Nanobody variants against a YlxR family protein

The surface covered by this nanobody belonged to a YlxR family protein from Chloroflexota. It was assembled from helices, short strands and the loops around them, and it mixed charged, polar and hydrophobic side chains. All structures and outcomes here were computed rather than measured, with each effect drawn from a comparison of predicted interfaces.

Target sequence: MAPKRRRGKHIPQRTCIGCRTVSSKWEMIRVVRTPDGVRVDPTRRLPGRGAYVHANRACWEAAFKRRAFAHALRTTLTQEDIQHLRAFMETLPHEPVNDATQTPTEQGG

Starting nanobody: EVQLVESGGGLVQPGGSLTLSCAASGFTFSILDMAWYRQAPGKKRELVAGILSDGTTDYMDSVKGRFTISRDNAKNSVYLQMNSLRAEDTAVYYCAAASDTRPPRLYWGQGTLVTVSS

This is the structural model for those sequences.
Amino acid sequence: MAPKRRRGKHIPQRTCIGCRTVSSKWEMIRVVRTPDGVRVDPTRRLPGRGAYVHANRACWEAAFKRRAFAHALRTTLTQEDIQHLRAFMETLPHEPVNDATQTPTEQGG
Amino acid sequence: EVQLVESGGGLVQPGGSLTLSCAASGFTFSILDMAWYRQAPGKKRELVAGILSDGTTDYMDSVKGRFTISRDNAKNSVYLQMNSLRAEDTAVYYCAAASDTRPPRLYWGQGTLVTVSS
Repeated sequence: MAPKRRRGKHIPQRTCIGCRTVSSKWEMIRVVRTPDGVRVDPTRRLPGRGAYVHANRACWEAAFKRRAFAHALRTTLTQEDIQHLRAFMETLPHEPVNDATQTPTEQGG
Repeated sequence: EVQLVESGGGLVQPGGSLTLSCAASGFTFSILDMAWYRQAPGKKRELVAGILSDGTTDYMDSVKGRFTISRDNAKNSVYLQMNSLRAEDTAVYYCAAASDTRPPRLYWGQGTLVTVSS
């Protein structure tokens, strides 16, 4: 039987490794393992298997808490990898709805 | 110093058009992969369109046929032509760049606000 020819421009869905919600990969930032370490790949140019995280701080914090980057990329994160990923997370907006319970005094420490 | 500066945001009526520009300085622009992201209040930042250094483009589904990304290497710039704008396109739009430098760096512009409202 001949295979179906339905390989058009269908955009695959991915699970965000932070919040574990399935959505279009276009809603997410790709992170990939490279020979030089783990890289954020916002233009999707790097070859290989990637992990996907929504472009907000809450999802990235959840991915760190779950140790999801190392698991999804099948690698051990170096301190440099962690620092680069955290630096990128710092450029992401805070989710005001997700932070409704946070106060400045709770973050004092 | 390296930087990305977006411009072209503003207030526009539904069905209208805007062109966003992003000027890159301090880079070797011809090797950059560039992208536009957007973020509406209370929503996740999302990739809108990308353009690789070789000119290959890609778009999120909801903007295909309405938005066009392009680049002009002579002007070190990337553009997003936005047509048939809808209220859901309201967001801060960010230019992003990835360079294959050592150490690798991720760069974002500060964003330009697009408001689609009657």

Numbering ran sequentially along each chain, without an antibody scheme. Each mutant was built on the best design so far, the reference, and judged against it. The starting design had no reliable placement on the target, so its residues had no contacts to describe.

The first mutant carried Asp58→Val in the binder's CDR2, trading a carboxylate for a small branched hydrocarbon. The prediction classed it as affinity-neutral. Its placement was also uncertain, leaving no structural explanation, and the reference stayed as it was.

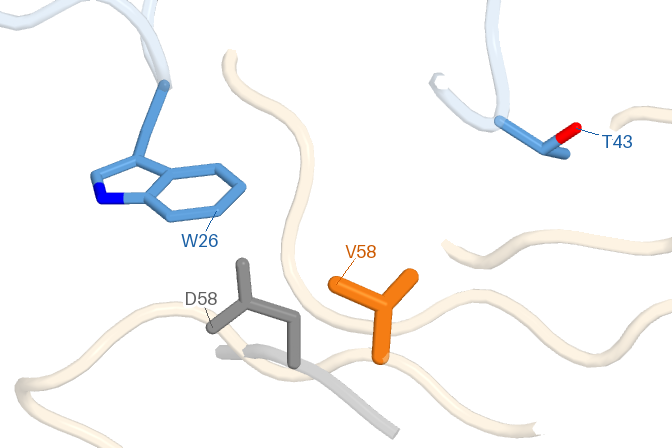
Asp58→Val with target Trp26 and Thr43, showing the old side chain in gray, the new one in orange and target residues in blue. Dashes in these pictures mark polar contacts in a single prediction; a bond that most other predictions lack is treated as absent in the text.

Asp58→Gly was combined with Leu106→Val in CDR3, removing one side chain and shortening another. Predicted binding went down. No dependable pose emerged, and the loss could not be assigned to either swap.

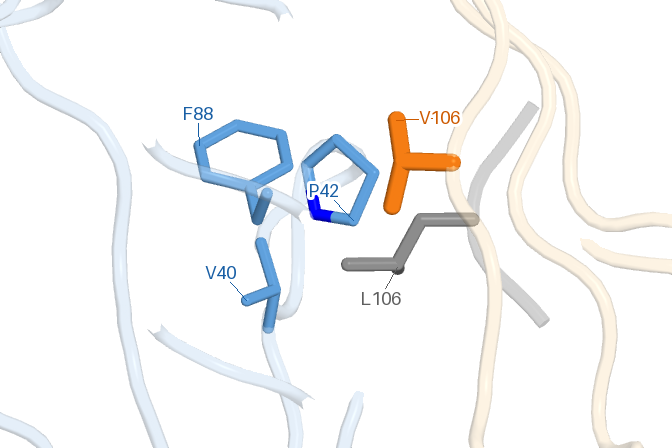
Leu106→Val with target Val40, Pro42 and Phe88.

In CDR1, Asp33→Ser replaced a negative charge with a small neutral hydroxyl. Modelled target binding was diminished. The carboxylate may have been useful, but with both complexes unresolved, no partner for it could be named.

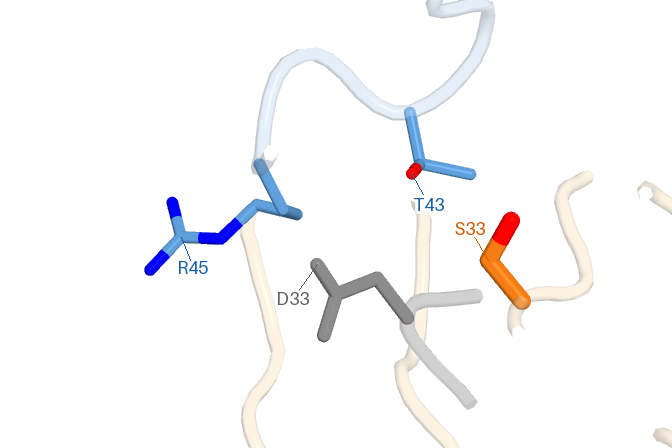
Asp33→Ser with target Thr43 and Arg45.

Pro104→Glu exchanged a rigid CDR3 residue for a flexible acidic one. This binder was predicted to engage the target less tightly than the reference did. Its position remained unclear, although removing the proline ring was evidently not sufficient to help.

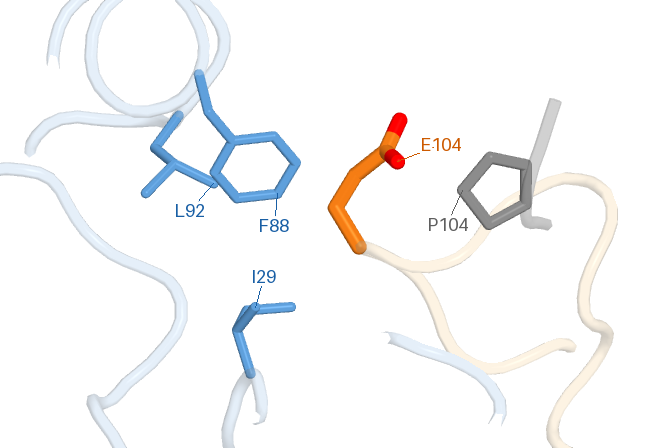
Pro104→Glu with target Ile29, Phe88 and Leu92, the old binder laid onto the new pose.

Tyr59→Gly stripped an aromatic side chain from CDR2. The computed classification was affinity-reducing. There were no trustworthy contacts to consult, and either the missing ring or the looser backbone of glycine could have been responsible.

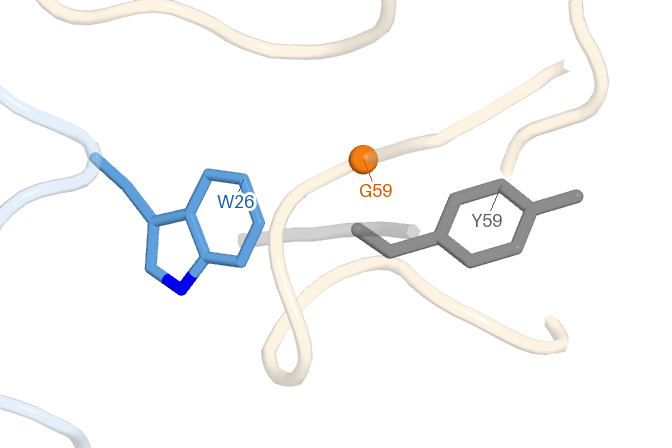
Tyr59→Gly with target Trp26.

Tyr59→Ala removed the same ring but left a methyl group. Expected binding fell, again without a settled pose. Since alanine lacks the unusual flexibility of glycine, the two results together pointed to the loss of the tyrosine side chain itself.

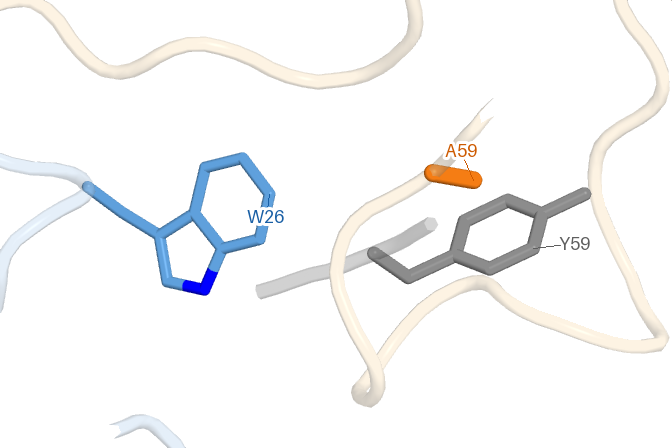
Tyr59→Ala with target Trp26.

Ala98→Asp put a carboxylate in place of a methyl group near the beginning of CDR3. Target binding was diminished in the prediction. The site may have tolerated charge poorly, though the model was too uncertain to show why.

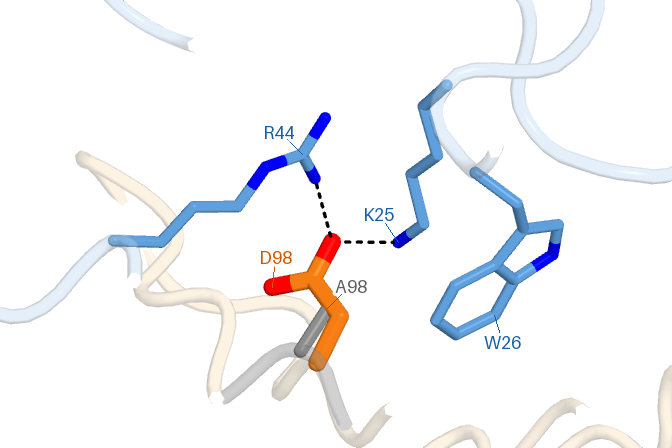
Ala98→Asp with target Lys25, Trp26 and Arg44, the old binder laid onto the new pose.

Pro104→Gly and Leu106→Glu together made CDR3 more flexible and more acidic. The binder bearing them was expected to hold the target less tightly than the reference did. It could not be placed reliably, and either swap might have done the harm. The starting design remained the reference.

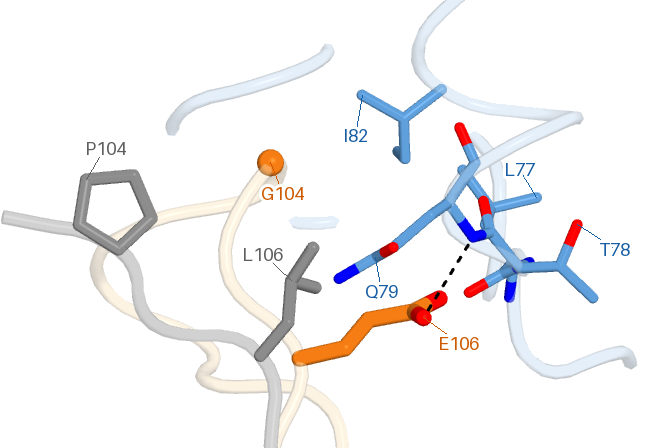
Leu106→Glu and Pro104→Gly with target Leu77, Thr78, Gln79 and Ile82, the old binder laid onto the new pose.

Asp33→Trp and Pro104→Gln brought a large aromatic ring into CDR1 and a neutral amide into CDR3. This mutant was classed as affinity-enhancing in the model. It had a defined pose, with Trp33 lying against target Pro42 and Thr43 in a loop, and Gln104 against target Arg39 and Val40 in a strand. Either set of contacts might have helped, and this mutant alone could not separate them. It became the reference, carrying both swaps forward.

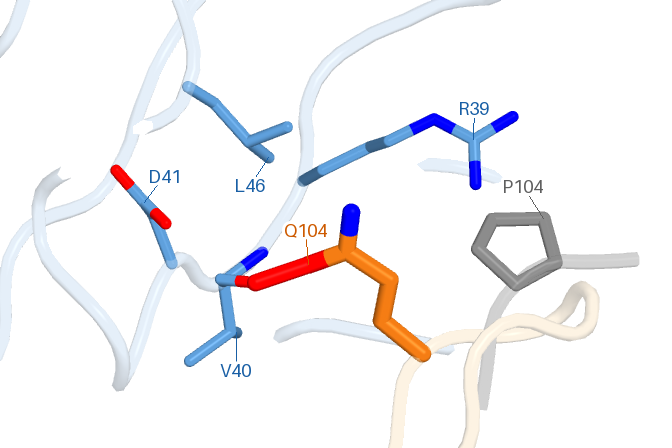
Pro104→Gln with target Arg39, Val40, Asp41 and Leu46.

Asp58→Thr altered a CDR2 residue that, in this reference, formed a salt bridge with target Arg44. Predicted binding dropped steeply, and the binder no longer had a clear position. Threonine can form hydrogen bonds but offers arginine no opposite charge, so this pose probably relied on the ion pair.

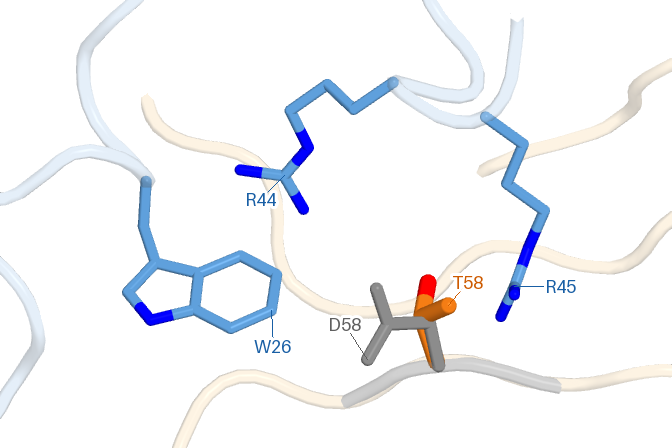
Asp58→Thr with target Trp26, Arg44 and Arg45, the mutant laid onto the earlier design's pose.

Leu106→Lys replaced the CDR3 leucine that rested on Phe88 in a target helix. Computed target binding was greatly diminished. The pose became unreliable, so the lysine's contacts were unknown. A likely reason was that the aromatic surface suited a nonpolar partner, whereas a charged amine is costly to remove from water.

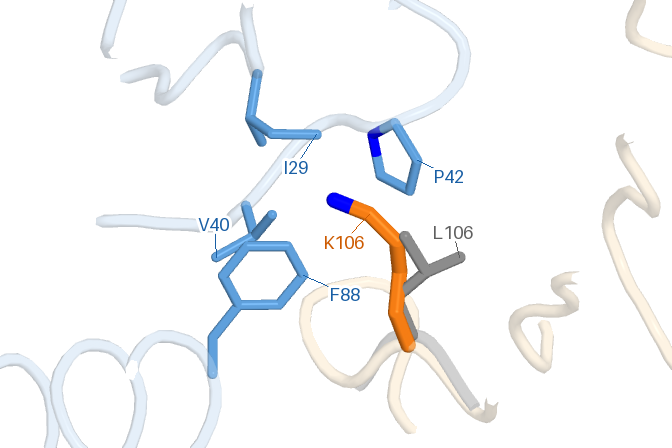
Leu106→Lys with target Ile29, Val40, Pro42 and Phe88, the mutant laid onto the earlier design's pose.

Trp33→Ile and Asp58→Val changed both the ring lying on target Pro42 and Thr43 and the acid paired with target Arg44. This binder was predicted to engage the target far less tightly than the reference did, and it found no convincing orientation. Loss of the salt bridge would fit the Asp58→Thr result, but the part played by isoleucine could not be isolated.

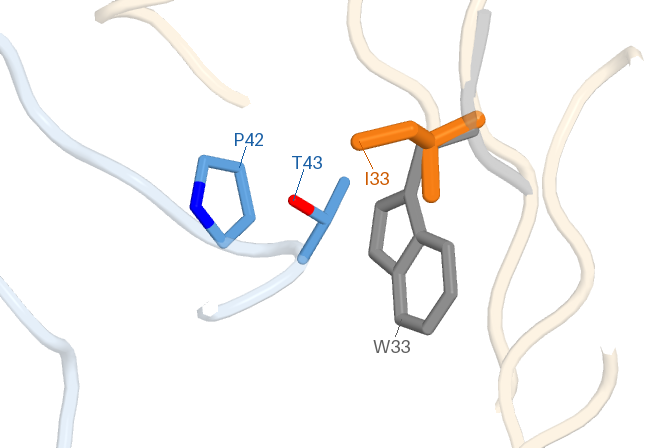
Trp33→Ile with target Pro42 and Thr43, the mutant laid onto the earlier design's pose.

Asp58→Gly, now by itself, deleted the side chain that reached target Arg44. The prediction classed it as strongly affinity-reducing, with no well-defined complex. Threonine and glycine differ greatly in shape and flexibility, so their shared lack of charge was the simplest explanation in this background. The reference kept Asp58.

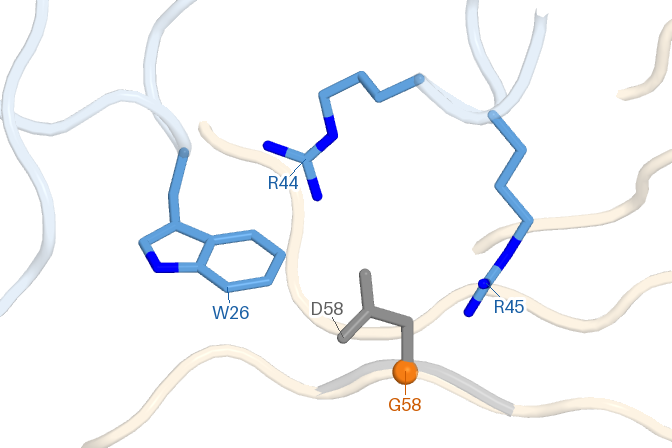
Asp58→Gly with target Trp26, Arg44 and Arg45, the mutant laid onto the earlier design's pose.

Trp33→Asp took the indole away from target Pro42 and Thr43 and returned the starting residue to CDR1. Predicted binding went up sharply. Asp33 formed a salt bridge with target Arg45 and both touched and hydrogen-bonded to target Thr43. The pose also shifted, so that binder Asp100 gained a salt bridge with target Arg39, while binder Arg102 settled against target His84 and hydrogen-bonded to it. A short acid probably suited this arginine-bearing target loop better than a bulky ring did.

This mutant became the reference. It differed from the start only by Pro104→Gln, which isolated the glutamine as the useful half of the earlier double swap. Glutamate, of nearly the same shape, had fared worse than proline there, suggesting that the neutral amide and its ability to donate a hydrogen bond mattered.

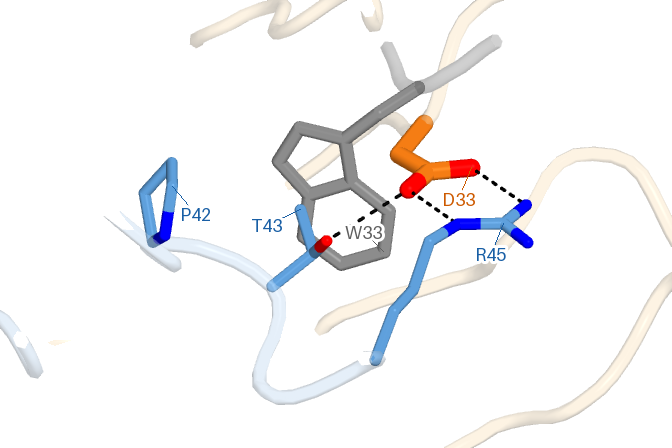
Trp33→Asp with target Pro42, Thr43 and Arg45.

Asp33→Ser was made on this reference, where the aspartate engaged target Thr43 and Arg45. Modelled target binding was much diminished. Serine still touched Thr43 but made neither the hydrogen bond nor the salt bridge. The binder moved, losing the salt bridge from its Lys44 to target Glu95 and the hydrogen bond from its Arg102 to target His84. Binder Asp100 picked up target Arg45, apparently without making up the difference. The carboxylate at position 33 therefore seemed to help orient the wider interface.

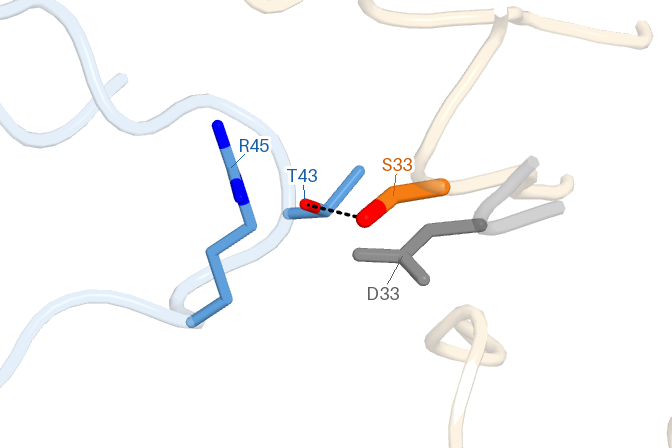
Asp33→Ser with target Thr43 and Arg45.

Asp58→Val changed an aspartate that, in the current reference, only grazed target Trp26. The binder bearing it was expected to engage the target about as tightly as the reference did. Valine packed against Trp26, and binder Tyr37 gained a hydrogen bond to the backbone of target Pro42, while binder Arg102 lost its hydrogen bond to target His84. These changes may have roughly cancelled. Unlike in the Trp33 design, Asp58 had no salt bridge to lose here, which probably explained the tolerance. The swap was not carried forward.

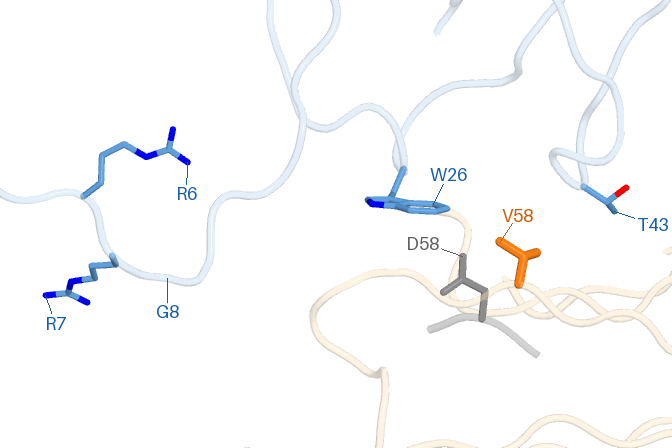
Asp58→Val with target Arg6, Arg7, Gly8, Trp26 and Thr43.

Arg102→Thr shortened a CDR3 residue that formed a salt bridge with target Glu80 and lay against target His84, sharing a hydrogen bond with it. The computed classification was strongly affinity-reducing, and the binder's placement became uncertain. Threonine presumably had neither the reach nor the charge to maintain those contacts.

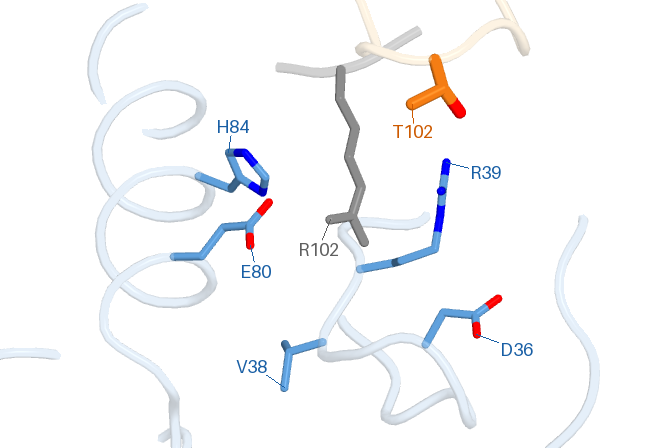
Arg102→Thr with target Asp36, Val38, Arg39, Glu80 and His84, the mutant laid onto the earlier design's pose.

Leu106→His replaced the leucine whose side chain met target Phe88 and whose backbone hydrogen-bonded to target Thr91. Predicted binding fell a long way, leaving no pose that could be trusted. Histidine offers the same backbone groups, so its flat, polar ring was the likely difficulty. As with lysine, the result suggested a preference for an aliphatic side chain beside Phe88.

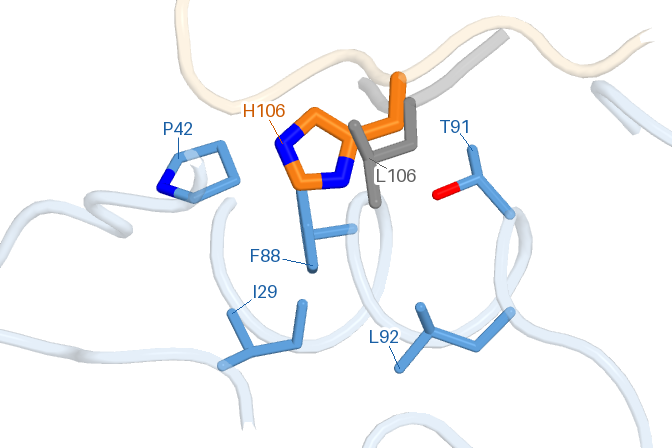
Leu106→His with target Ile29, Pro42, Phe88, Thr91 and Leu92, the mutant laid onto the earlier design's pose.

Ala98→Leu enlarged a CDR3 residue that made only glancing contact with target Pro42 and Thr43. Target binding was enhanced in the prediction. Leucine packed against the ring of Pro42, although binder Asp33 lost its contacts with target Thr43 and binder Asp100 lost its salt bridge with target Arg39. The added nonpolar packing seemed to outweigh those losses, a reading consistent with the poorer result for aspartate at position 98 in the starting design. The swap was kept.

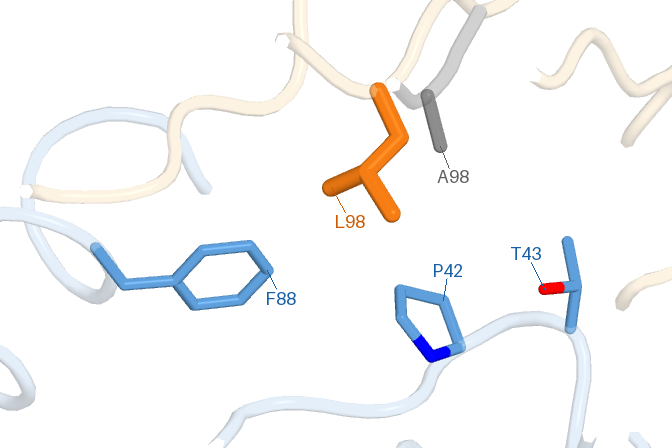
Ala98→Leu with target Pro42, Thr43 and Phe88.

That mutant was the best design overall. It differed from the start by Ala98→Leu and Pro104→Gln, ranked far above it in predicted binding, and had a confidently modelled interface.

Final nanobody: EVQLVESGGGLVQPGGSLTLSCAASGFTFSILDMAWYRQAPGKKRELVAGILSDGTTDYMDSVKGRFTISRDNAKNSVYLQMNSLRAEDTAVYYCAALSDTRPQRLYWGQGTLVTVSS

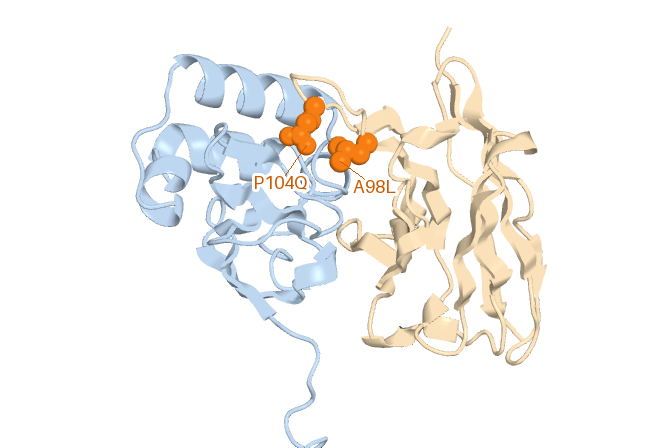
The whole final complex, with the target in pale blue, the binder in pale orange and the side chains that differ from the start as orange spheres.

Taken together, the predictions favored a CDR3 that combined hydrophobic packing with well-placed hydrogen bonds. At binder position 104 they preferred a neutral amide: in the final model, Gln104 hydrogen-bonded to the backbone of target Val40 and to target His84, linking a strand to a helix. Leucine suited position 98 against target Pro42 and position 106 against target Phe88. Arginine was much preferred to threonine at 102, although in the final model it had lost its earlier partners and lay near the like charge of target Arg39, leaving its role there uncertain.

Opposite the target's basic loop, the predictions favored short acids, with binder Asp33 paired to target Arg45 and binder Asp58 to target Arg44. The latter bridge came and went between designs but was present in the final one. The framework contributed too, through binder Leu47 and Met60 on target Trp26, binder Lys44 with target Glu95, and binder Trp108 on target Thr91 and Pro93, though none of these was varied. What the predictions disfavored was a polar or charged side chain at 106, an acid at 98 or 104, serine or tryptophan at 33, removal of the Tyr59 ring, and loss of the charge at 58 when it was paired with the target's arginine.